Client: The target is NADPH-dependent 7-cyano-7-deazaguanine reductase from Planctomycetota.

Target sequence: MEKSKLSDSNHFRELLEVFENPSPTRNFTIQHHCPEFTSVCPKTGQPDYGTIIFTYVPDELCVELKSLKMYLQRFRNEGIFYEAVTNRIMDDFLAVVKPRQATVESRWTPRGGLNSNIIVQYPDVPLG

Starting nanobody sequence: EVQLVESGGGVVQPGRSLRLSCAASGFTISDDVMYWVRQAPGKGLEWIGNIGLVGLLLYNPSLKSLVTISRDDSTNTLYLQMNSLRAEDTAIYYCARVAVPRGGGLEPEVSWGKGTLVTVSS

Computed backbone of the complex, before any changes:
């Protein structure tokens, strides 16, 4: 596996589509489990496998599921660390879906005897 | 006007439990993400945990077994239950409101309480 083609990653968010929240006066949670995620380890060139879990409270918009699947599949040849891809997915999700609250969690199959879980939440509190 | 007032702090012996309260006014606490954060003497701010719009909880993994966050929507009050307190839990404890603008903005507004001091001392 050659090193990833990172030059087009900003365009990935263009694949995400949304539809109007049917019940905007109620807060409710949407959770999508996306178990077939893959990307490429930038150090070894080997595929990484994982599950991406989106949890969000919609404002005006909900993410359209077929577009979400297509969006995630674009990472299959992307050479990117677990931490970076999880944060990029959150950034793209926020820019398009604009939720009231969201969490993106990635859970990765073991590699070298290590399990990795990355959790990114929105909004966050400044600790600075 | 948004106000957050923490209470319930004080001096407590190691091994005991303590419940902190954060009374909110000027907004409905179930509309925003509410945080507990603490600052030990000479240290930076440490995230304890948060409760979201529909009650979703997330905790600092190092504190998860020691703390419980809850909220009472009828009294507009956030709580932090702390168990098996240790000297290292001595800190000023703050609640914070993080509000996401409705209708397209992504920049949250943050409001902080003044804090309540917890001293764990034998």
């Amino acid at each position: 596996m050659e090193k990833s083609k990172l030059s087009d990653s900003n365009h990935f968010r263009e694949l995400l589509e949304v539809f109007e929240n049917p019940s905007p006066t109620r807060n409710f949670t949407i959770q999508h489990h996306c178990p077939e995620f893959t990307s490429v380890c930038p150090k070894t060139g080997q595929p990484d496998y994982g599950t991406i879990i989106f949890t969000y409270v919609p404002d005006e918009l909900c993410v359209e599921l077929k577009s979400l699947k297509m969006y995630l599949q674009r990472f299959r040849n992307e050479g990117i660390f677990y931490e970076a891809v999880t944060n990029r997915i959150m950034d793209d999700f926020l820019a398009v879906v604009k939720p009231r609250q969201a969490t993106v969690e990635s859970r990765w199959t073991p590699r070298g005897g290590l399990n990795s879980n990355i959790i990114v939440q929105y909004p966050d509190v400044p600790l600075g | 006007e948004v106000q957050l007032v923490e209470s319930g702090g004080g001096v407590v012996q190691p091994g005991r439990s303590l419940r902190l309260s954060c009374a909110a006014s000027g907004f409905t606490i179930s509309d925003d993400v509410m945080y507990w954060v603490r600052q030990a003497p000479g240290k930076g701010l440490e995230w304890i945990g948060n409760i979201g719009l529909v009650g979703l909880l997330l905790y600092n993994p190092s504190l998860k077994s020691l703390v419980t966050i809850s909220r009472d929507d009828s009294t507009n009050t956030l709580y932090l239950q702390m168990n098996s307190l240790r000297a290292e839990d001595t800190a000023i404890y703050y609640c914070a409101r993080v509000a996401v603008p409705r209708g397209g903005g992504l920049e949250p507004e943050v409001s902080w309480g003044k804090g309540t001091l917890v001293t764990v001392s034998s």

Consultant: The structures and effects we discuss come from a structural model, so they are plausible predictions that no measurement has verified.

Client: Numbering sequentially along each chain, what does Tyr35→Gln in the binder's CDR1 do?

Consultant: That variant is predicted to bind much more weakly. Tyr35 hydrogen-bonds to the backbone of target Pro123 and rests against Asp124 and Val125, in the target's C-terminal tail. Glutamine keeps only the Val125 contact, and binder Val37 also loses target Leu127. A smaller, flexible amide apparently cannot replace the ring and its hydroxyl.

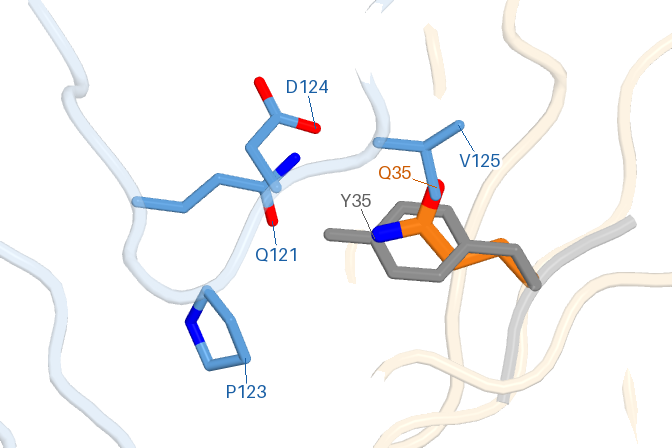
Tyr35→Gln, with the old side chain in gray, the new one in orange, and target Gln121, Pro123, Asp124 and Val125 in blue. Dashes in these pictures mark polar contacts in a single prediction; the text goes by what most predictions agree on, which may be fewer bonds.

Client: What about Gly103→Asp in CDR3?

Consultant: Predicted binding is far weaker. The glycine backbone forms a hydrogen bond with target Asp59, whereas the new aspartate finds no lasting contact. Repulsion between the two carboxylates is a likely cause. A new hydrogen bond from binder Tyr35 to target Gln121 does not make up the loss.

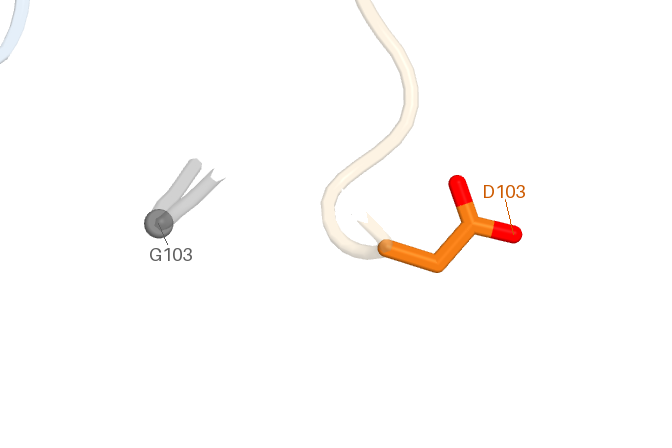
Gly103→Asp, with the old binder laid onto the new pose.

Client: How does Pro108→Gly, also in CDR3, fare?

Consultant: It is inferior by the score. Proline lies against target Tyr122 and Pro123, and glycine, having no side chain, holds neither. Binder Val100 loses those same partners, while binder Leu53 trades target Gln101 for Val57. The swap probably both removes nonpolar surface and loosens the loop.

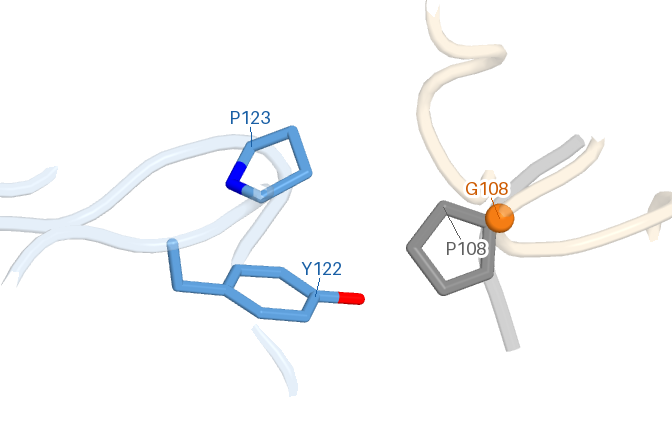
Pro108→Gly beside target Tyr122 and Pro123.

Client: And Val54→Tyr in CDR2?

Consultant: This swap is predicted to be severely damaging. Valine sits against target Asn27, but with tyrosine the binder cannot be placed reliably, so there are no new contacts to interpret. The ring may simply be too large for the space.

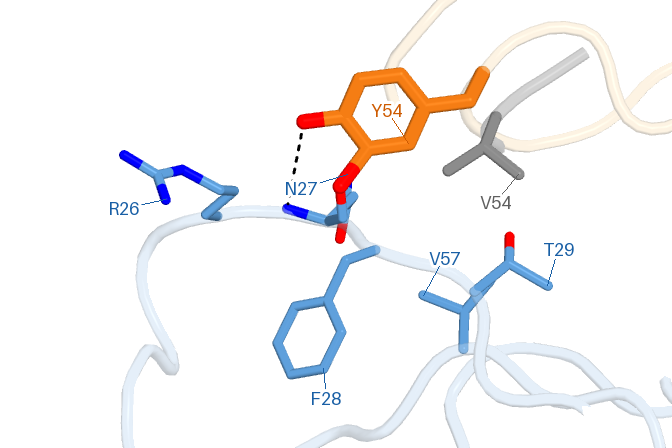
Val54→Tyr with target Arg26, Asn27, Phe28, Thr29 and Val57.

Client: What happens with Val98→Ala in CDR3?

Consultant: Predicted binding is essentially unchanged. Valine touches target Pro123 and Val125; alanine keeps Pro123, and binder Val110 picks up Val125, which may compensate. Elsewhere, binder Leu53 leaves target Asn27, and binder Arg102 parts from target Arg100, losing both packing and a close approach of like charges. With no net gain, the swap is not kept.

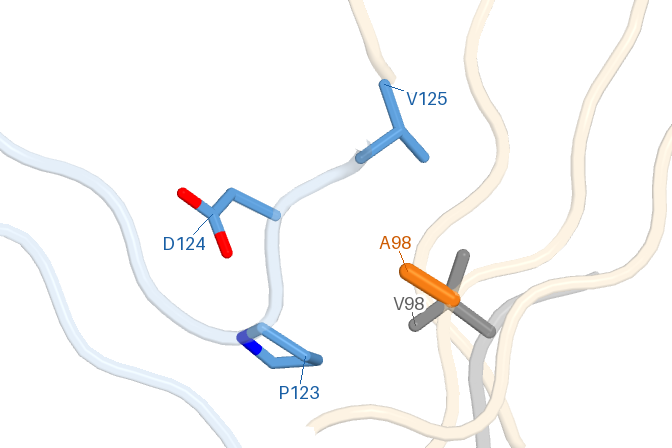
Val98→Ala near target Pro123, Asp124 and Val125.

Client: What does Arg102→Trp do in that loop?

Consultant: The variant is predicted to bind far more weakly. Binder Arg102 lies against target Arg100 although both are positive. Tryptophan removes that charge pairing, keeps the Arg100 contact and adds one with target Asp59. That looks favorable on paper, so the contacts do not explain the result.

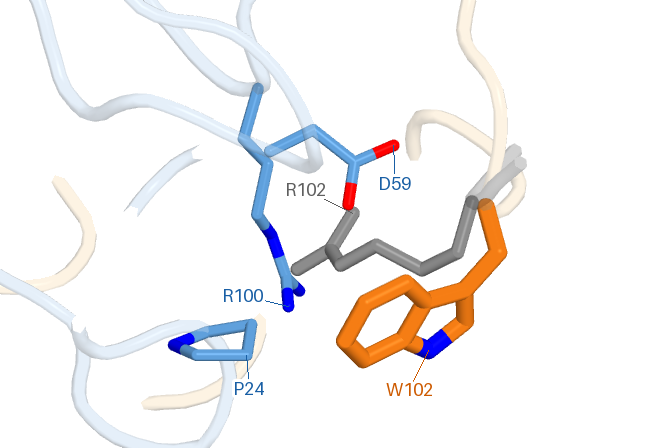
Arg102→Trp with target Pro24, Asp59 and Arg100.

Client: How about Leu58→His in CDR2?

Consultant: It is predicted to be tolerated, with no clear benefit. Leucine contacts target Gln121, and histidine preserves that contact while adding a hydrogen bond to the same residue. Such a bond may gain little because both partners give up bonds to water to form it. The parent sequence keeps leucine.

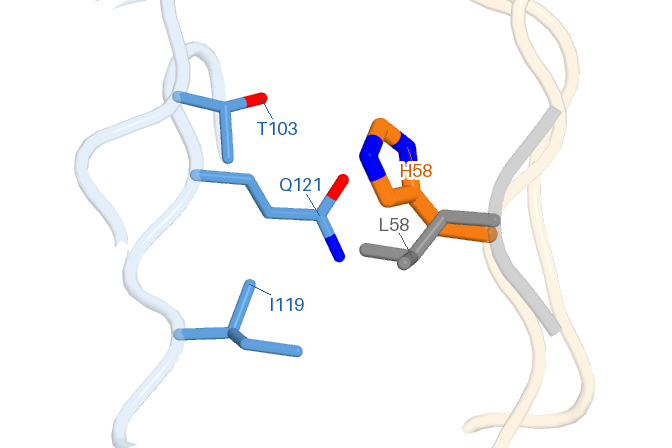
Leu58→His beside target Thr103, Ile119 and Gln121.

Client: What is the effect of Pro108→Leu in CDR3?

Consultant: This variant is predicted to bind more tightly, and it becomes the parent sequence. Proline touches target Tyr122 and Pro123, while leucine touches only Tyr122, so the gain does not come from extra partners. Leucine may fit the aromatic ring better or let the loop settle differently. Together with the glycine result, this suggests that the position benefits from a substantial nonpolar side chain.

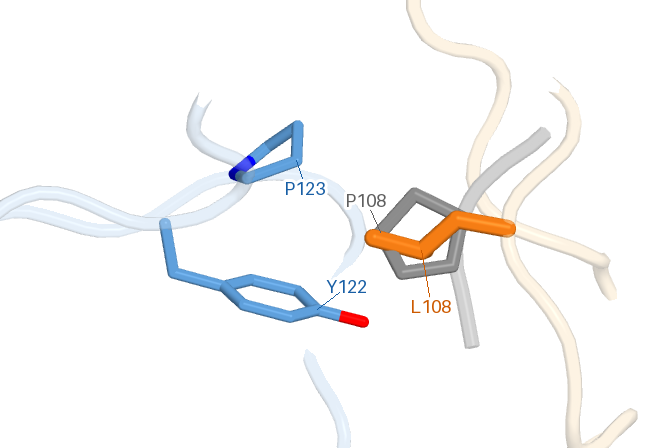
Pro108→Leu beside target Tyr122 and Pro123.

Client: And Val33→Trp in CDR1?

Consultant: By the score, it is greatly inferior to the new parent sequence. Valine fits against target Gln101 and Pro123, where a strand and the tail lie close together. The tryptophan variant has no trustworthy modelled arrangement on the target. Crowding by the bulky indole is a reasonable guess.

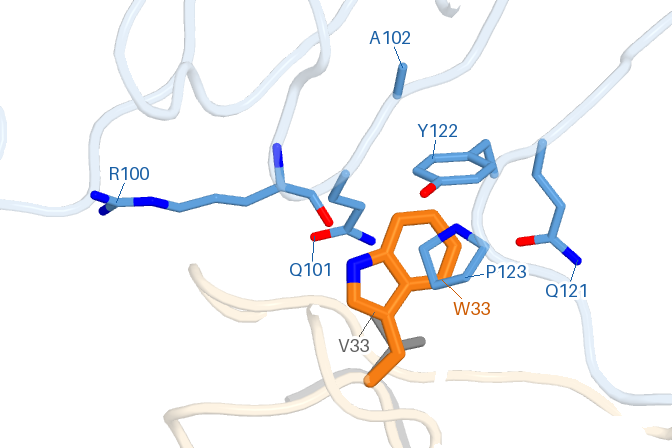
Val33→Trp laid onto the earlier design's pose, with target residues including Gln101, Gln121 and Pro123.

Client: What comes of Val54→Ala in CDR2?

Consultant: Predicted binding is stronger, so Ala54 joins Leu108 in the parent sequence. Where valine presses on target Asn27, alanine only grazes Asn27, Thr29 and Val57. Its neighbors gain, however: binder Leu53 reaches target Val57, and binder Leu56 reaches target Thr29 and Thr55. Some packing is lost, between binder Leu53 and target Gln101 and between binder Trp112 and target Pro126. A smaller residue seems to let CDR2 settle onto the target's strands, which also fits the tyrosine result.

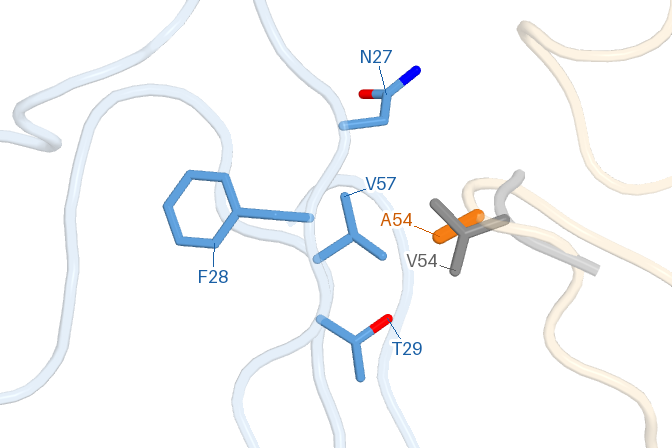
Val54→Ala with target Asn27, Phe28, Thr29 and Val57.

Client: How does Ser30→Asp in CDR1 compare?

Consultant: It is about level with the parent sequence by the score. Serine and aspartate both merely brush target Asn27, so this position probably lies too far toward the rim for the added charge to matter. Serine stays.

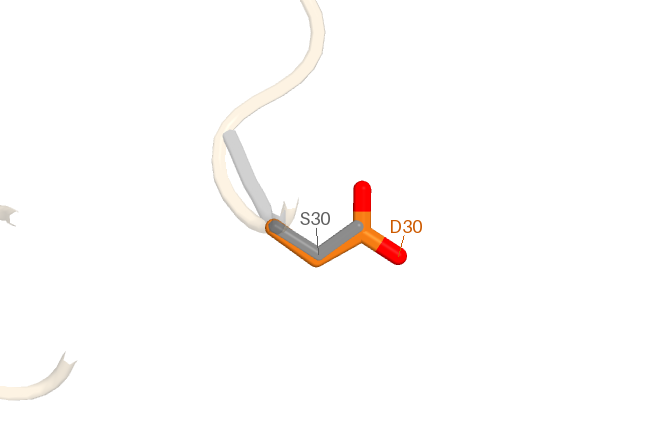
Ser30→Asp on the binder.

Client: What about Tyr35→His in CDR1?

Consultant: The variant is predicted to bind more weakly. Like tyrosine, histidine bonds to the backbone of target Pro123 and contacts Asp124 and Val125. Binder Trp47 gains target Gln121, while binder Leu56 loses target Thr55. These contacts offer no clear explanation, though the smaller, more polar ring may cover the tail less well.

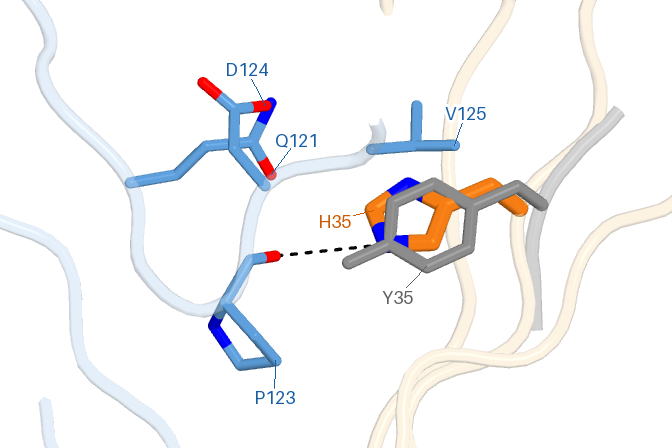
Tyr35→His with target Gln121, Pro123, Asp124 and Val125.

Client: And Arg102→Asn in CDR3?

Consultant: That swap is predicted to be damaging. Asparagine gives up arginine's contact with target Arg100 and scarcely reaches Asp59. The grip on the target's tail also shifts: binder Tyr35 gains Pro126 and a bond to the Asp124 backbone, while target Val125 meets binder Trp47 and leaves Val98 and Trp112. Binder Leu56 loses target Thr29 too. The lost packing may outweigh any relief from charge repulsion.

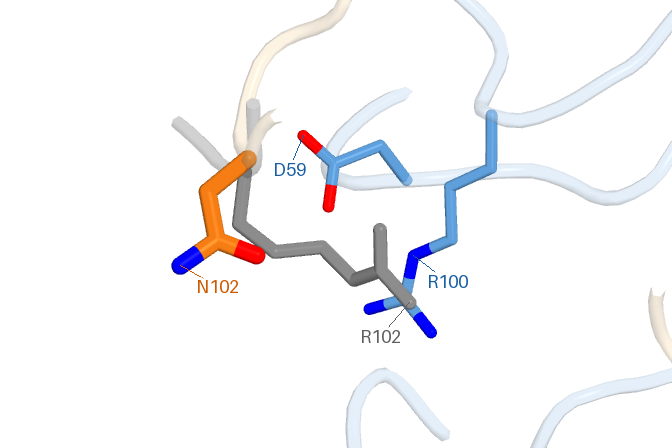
Arg102→Asn near target Asp59 and Arg100.

Client: What does Leu56→Tyr in CDR2 do?

Consultant: Predicted binding is weaker. Leucine spans target Thr29, Thr55 and Gln101, but tyrosine retains only Thr55. The contacts along the target's tail also rearrange as they do with Arg102→Asn. A branched aliphatic side chain seems to match this strand surface better than a long, flat ring.

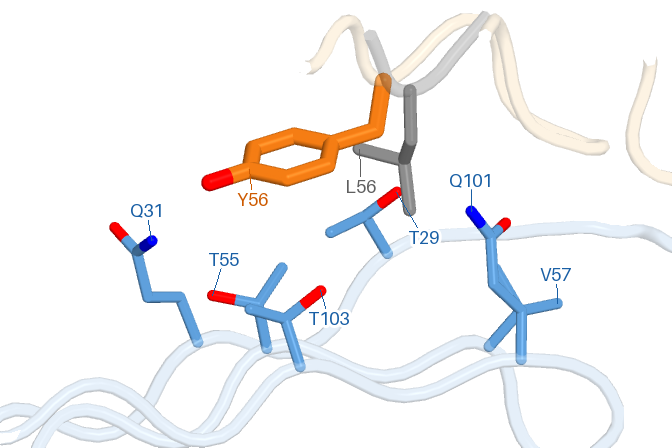
Leu56→Tyr with target residues including Thr29, Thr55, Val57 and Gln101.

Client: How does Arg102→Asp in CDR3 fare?

Consultant: It is inferior to the parent sequence by the score. A negative charge could in principle pair with target Arg100, but aspartate loses that contact and only skims target Asp59. The other contacts shift as they do with asparagine. Since tryptophan keeps the Arg100 contact and fares worse still, packing alone cannot explain the preference for arginine. Its flexible reach, or its positive charge near target Asp59, may matter.

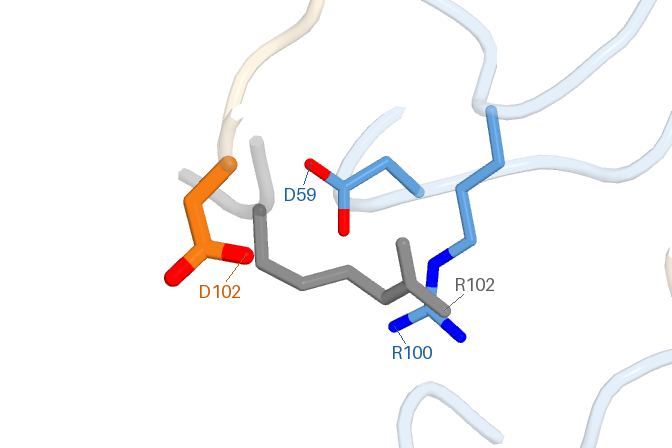
Arg102→Asp near target Asp59 and Arg100.

Client: What about Leu53→Ile in CDR2?

Consultant: This variant is predicted to bind more weakly. Isoleucine keeps the contacts with target Asn27 and Arg100, and its backbone still bonds to target Gln101. It misses target Val57, however, and binder Leu56 loses target Thr55. Branching closer to the backbone probably disturbs the loop's fit, even though the side chain is the same size.

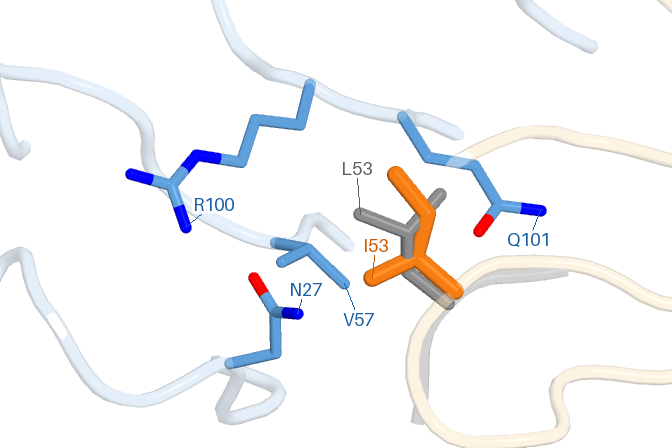
Leu53→Ile with target Asn27, Val57, Arg100 and Gln101.

Client: And Leu53→Glu?

Consultant: Predicted binding is weaker here too. Glutamate still touches target Asn27 and Arg100, adding a hydrogen bond to the former and a salt bridge to the latter, but the Val57 contact and the backbone bond to Gln101 disappear. Binder Val100 gains a backbone bond to target Arg100 and loses Tyr122, and binder Leu56 loses target Thr29. The new polar links apparently do not repay the loss of leucine's fit.

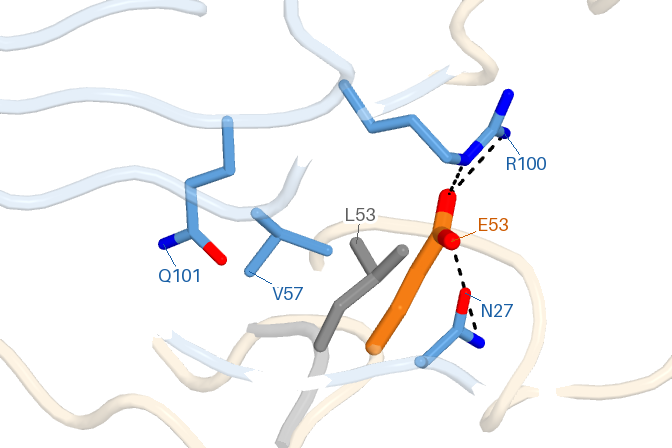
Leu53→Glu with target Asn27, Val57, Arg100 and Gln101.

Client: What happens with Gly103→Tyr in CDR3?

Consultant: It is predicted to be tolerated without advantage, so glycine stays. Tyrosine preserves the backbone bond to target Asp59 and adds contact with target Pro24. Along the tail, binder Tyr35 and Val98 gain target Pro126, target Val125 exchanges binder Val98 and Trp112 for Trp47, and binder Val100 loses target Tyr122. There is evidently room for a large side chain, which points to charge as aspartate's likely problem here.

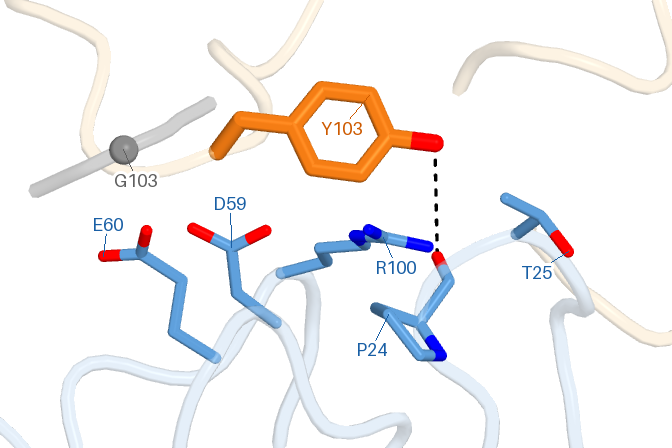
Gly103→Tyr with target Pro24, Thr25, Asp59, Glu60 and Arg100.

Client: Which design comes out best overall?

Consultant: The one carrying Val54→Ala/Pro108→Leu. It is predicted to bind more tightly than the starting nanobody, and its interface is modelled with confidence.

Its sequence is: EVQLVESGGGVVQPGRSLRLSCAASGFTISDDVMYWVRQAPGKGLEWIGNIGLAGLLLYNPSLKSLVTISRDDSTNTLYLQMNSLRAEDTAIYYCARVAVPRGGGLELEVSWGKGTLVTVSS

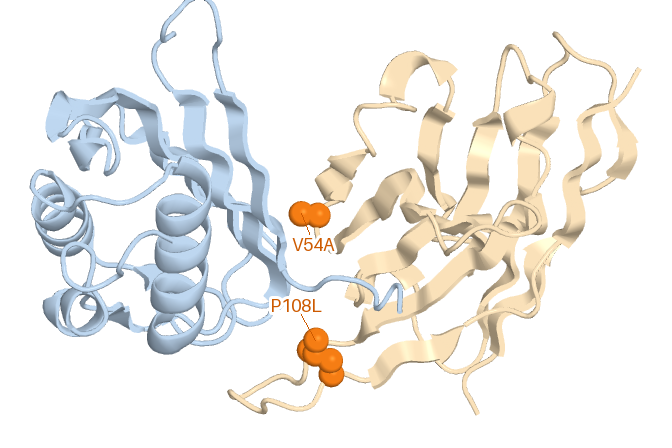
The whole final complex, with the target in pale blue, the binder in pale orange, and the Val54→Ala/Pro108→Leu side chains as orange spheres.

Client: So what does this target want from a binder?

Consultant: The predictions favor a largely nonpolar cradle for the target's tail, from Tyr122 to Leu127. Binder Tyr35 supplies a ring and a hydrogen bond to the target backbone, and neither glutamine nor histidine matches it. Around it lie binder Val33, Val98, Val100 and Val110, with framework residues Val37, Leu45, Trp47 and Trp112. Against target Tyr122, leucine at binder position 108 is preferred to proline, and proline to glycine.

On the target's strands, the predictions favor leucines at binder positions 53 and 56, with a small alanine at 54. They also favor keeping binder Arg102, despite its like-charged neighbor, and the backbone bond from binder position 103 to target Asp59. Binder Asn50 bonds to target Gln121, though no swap tests its importance.

Binder positions 30, 58 and 98 each accept the swap tried there. The things to avoid are bulky aromatics at 33, 54, 56 and 102, short polar residues at 102, and aspartate at 103. In these predictions, an extra hydrogen bond or salt bridge is no assurance of improvement, and both gains come from changing the size and shape of a nonpolar side chain.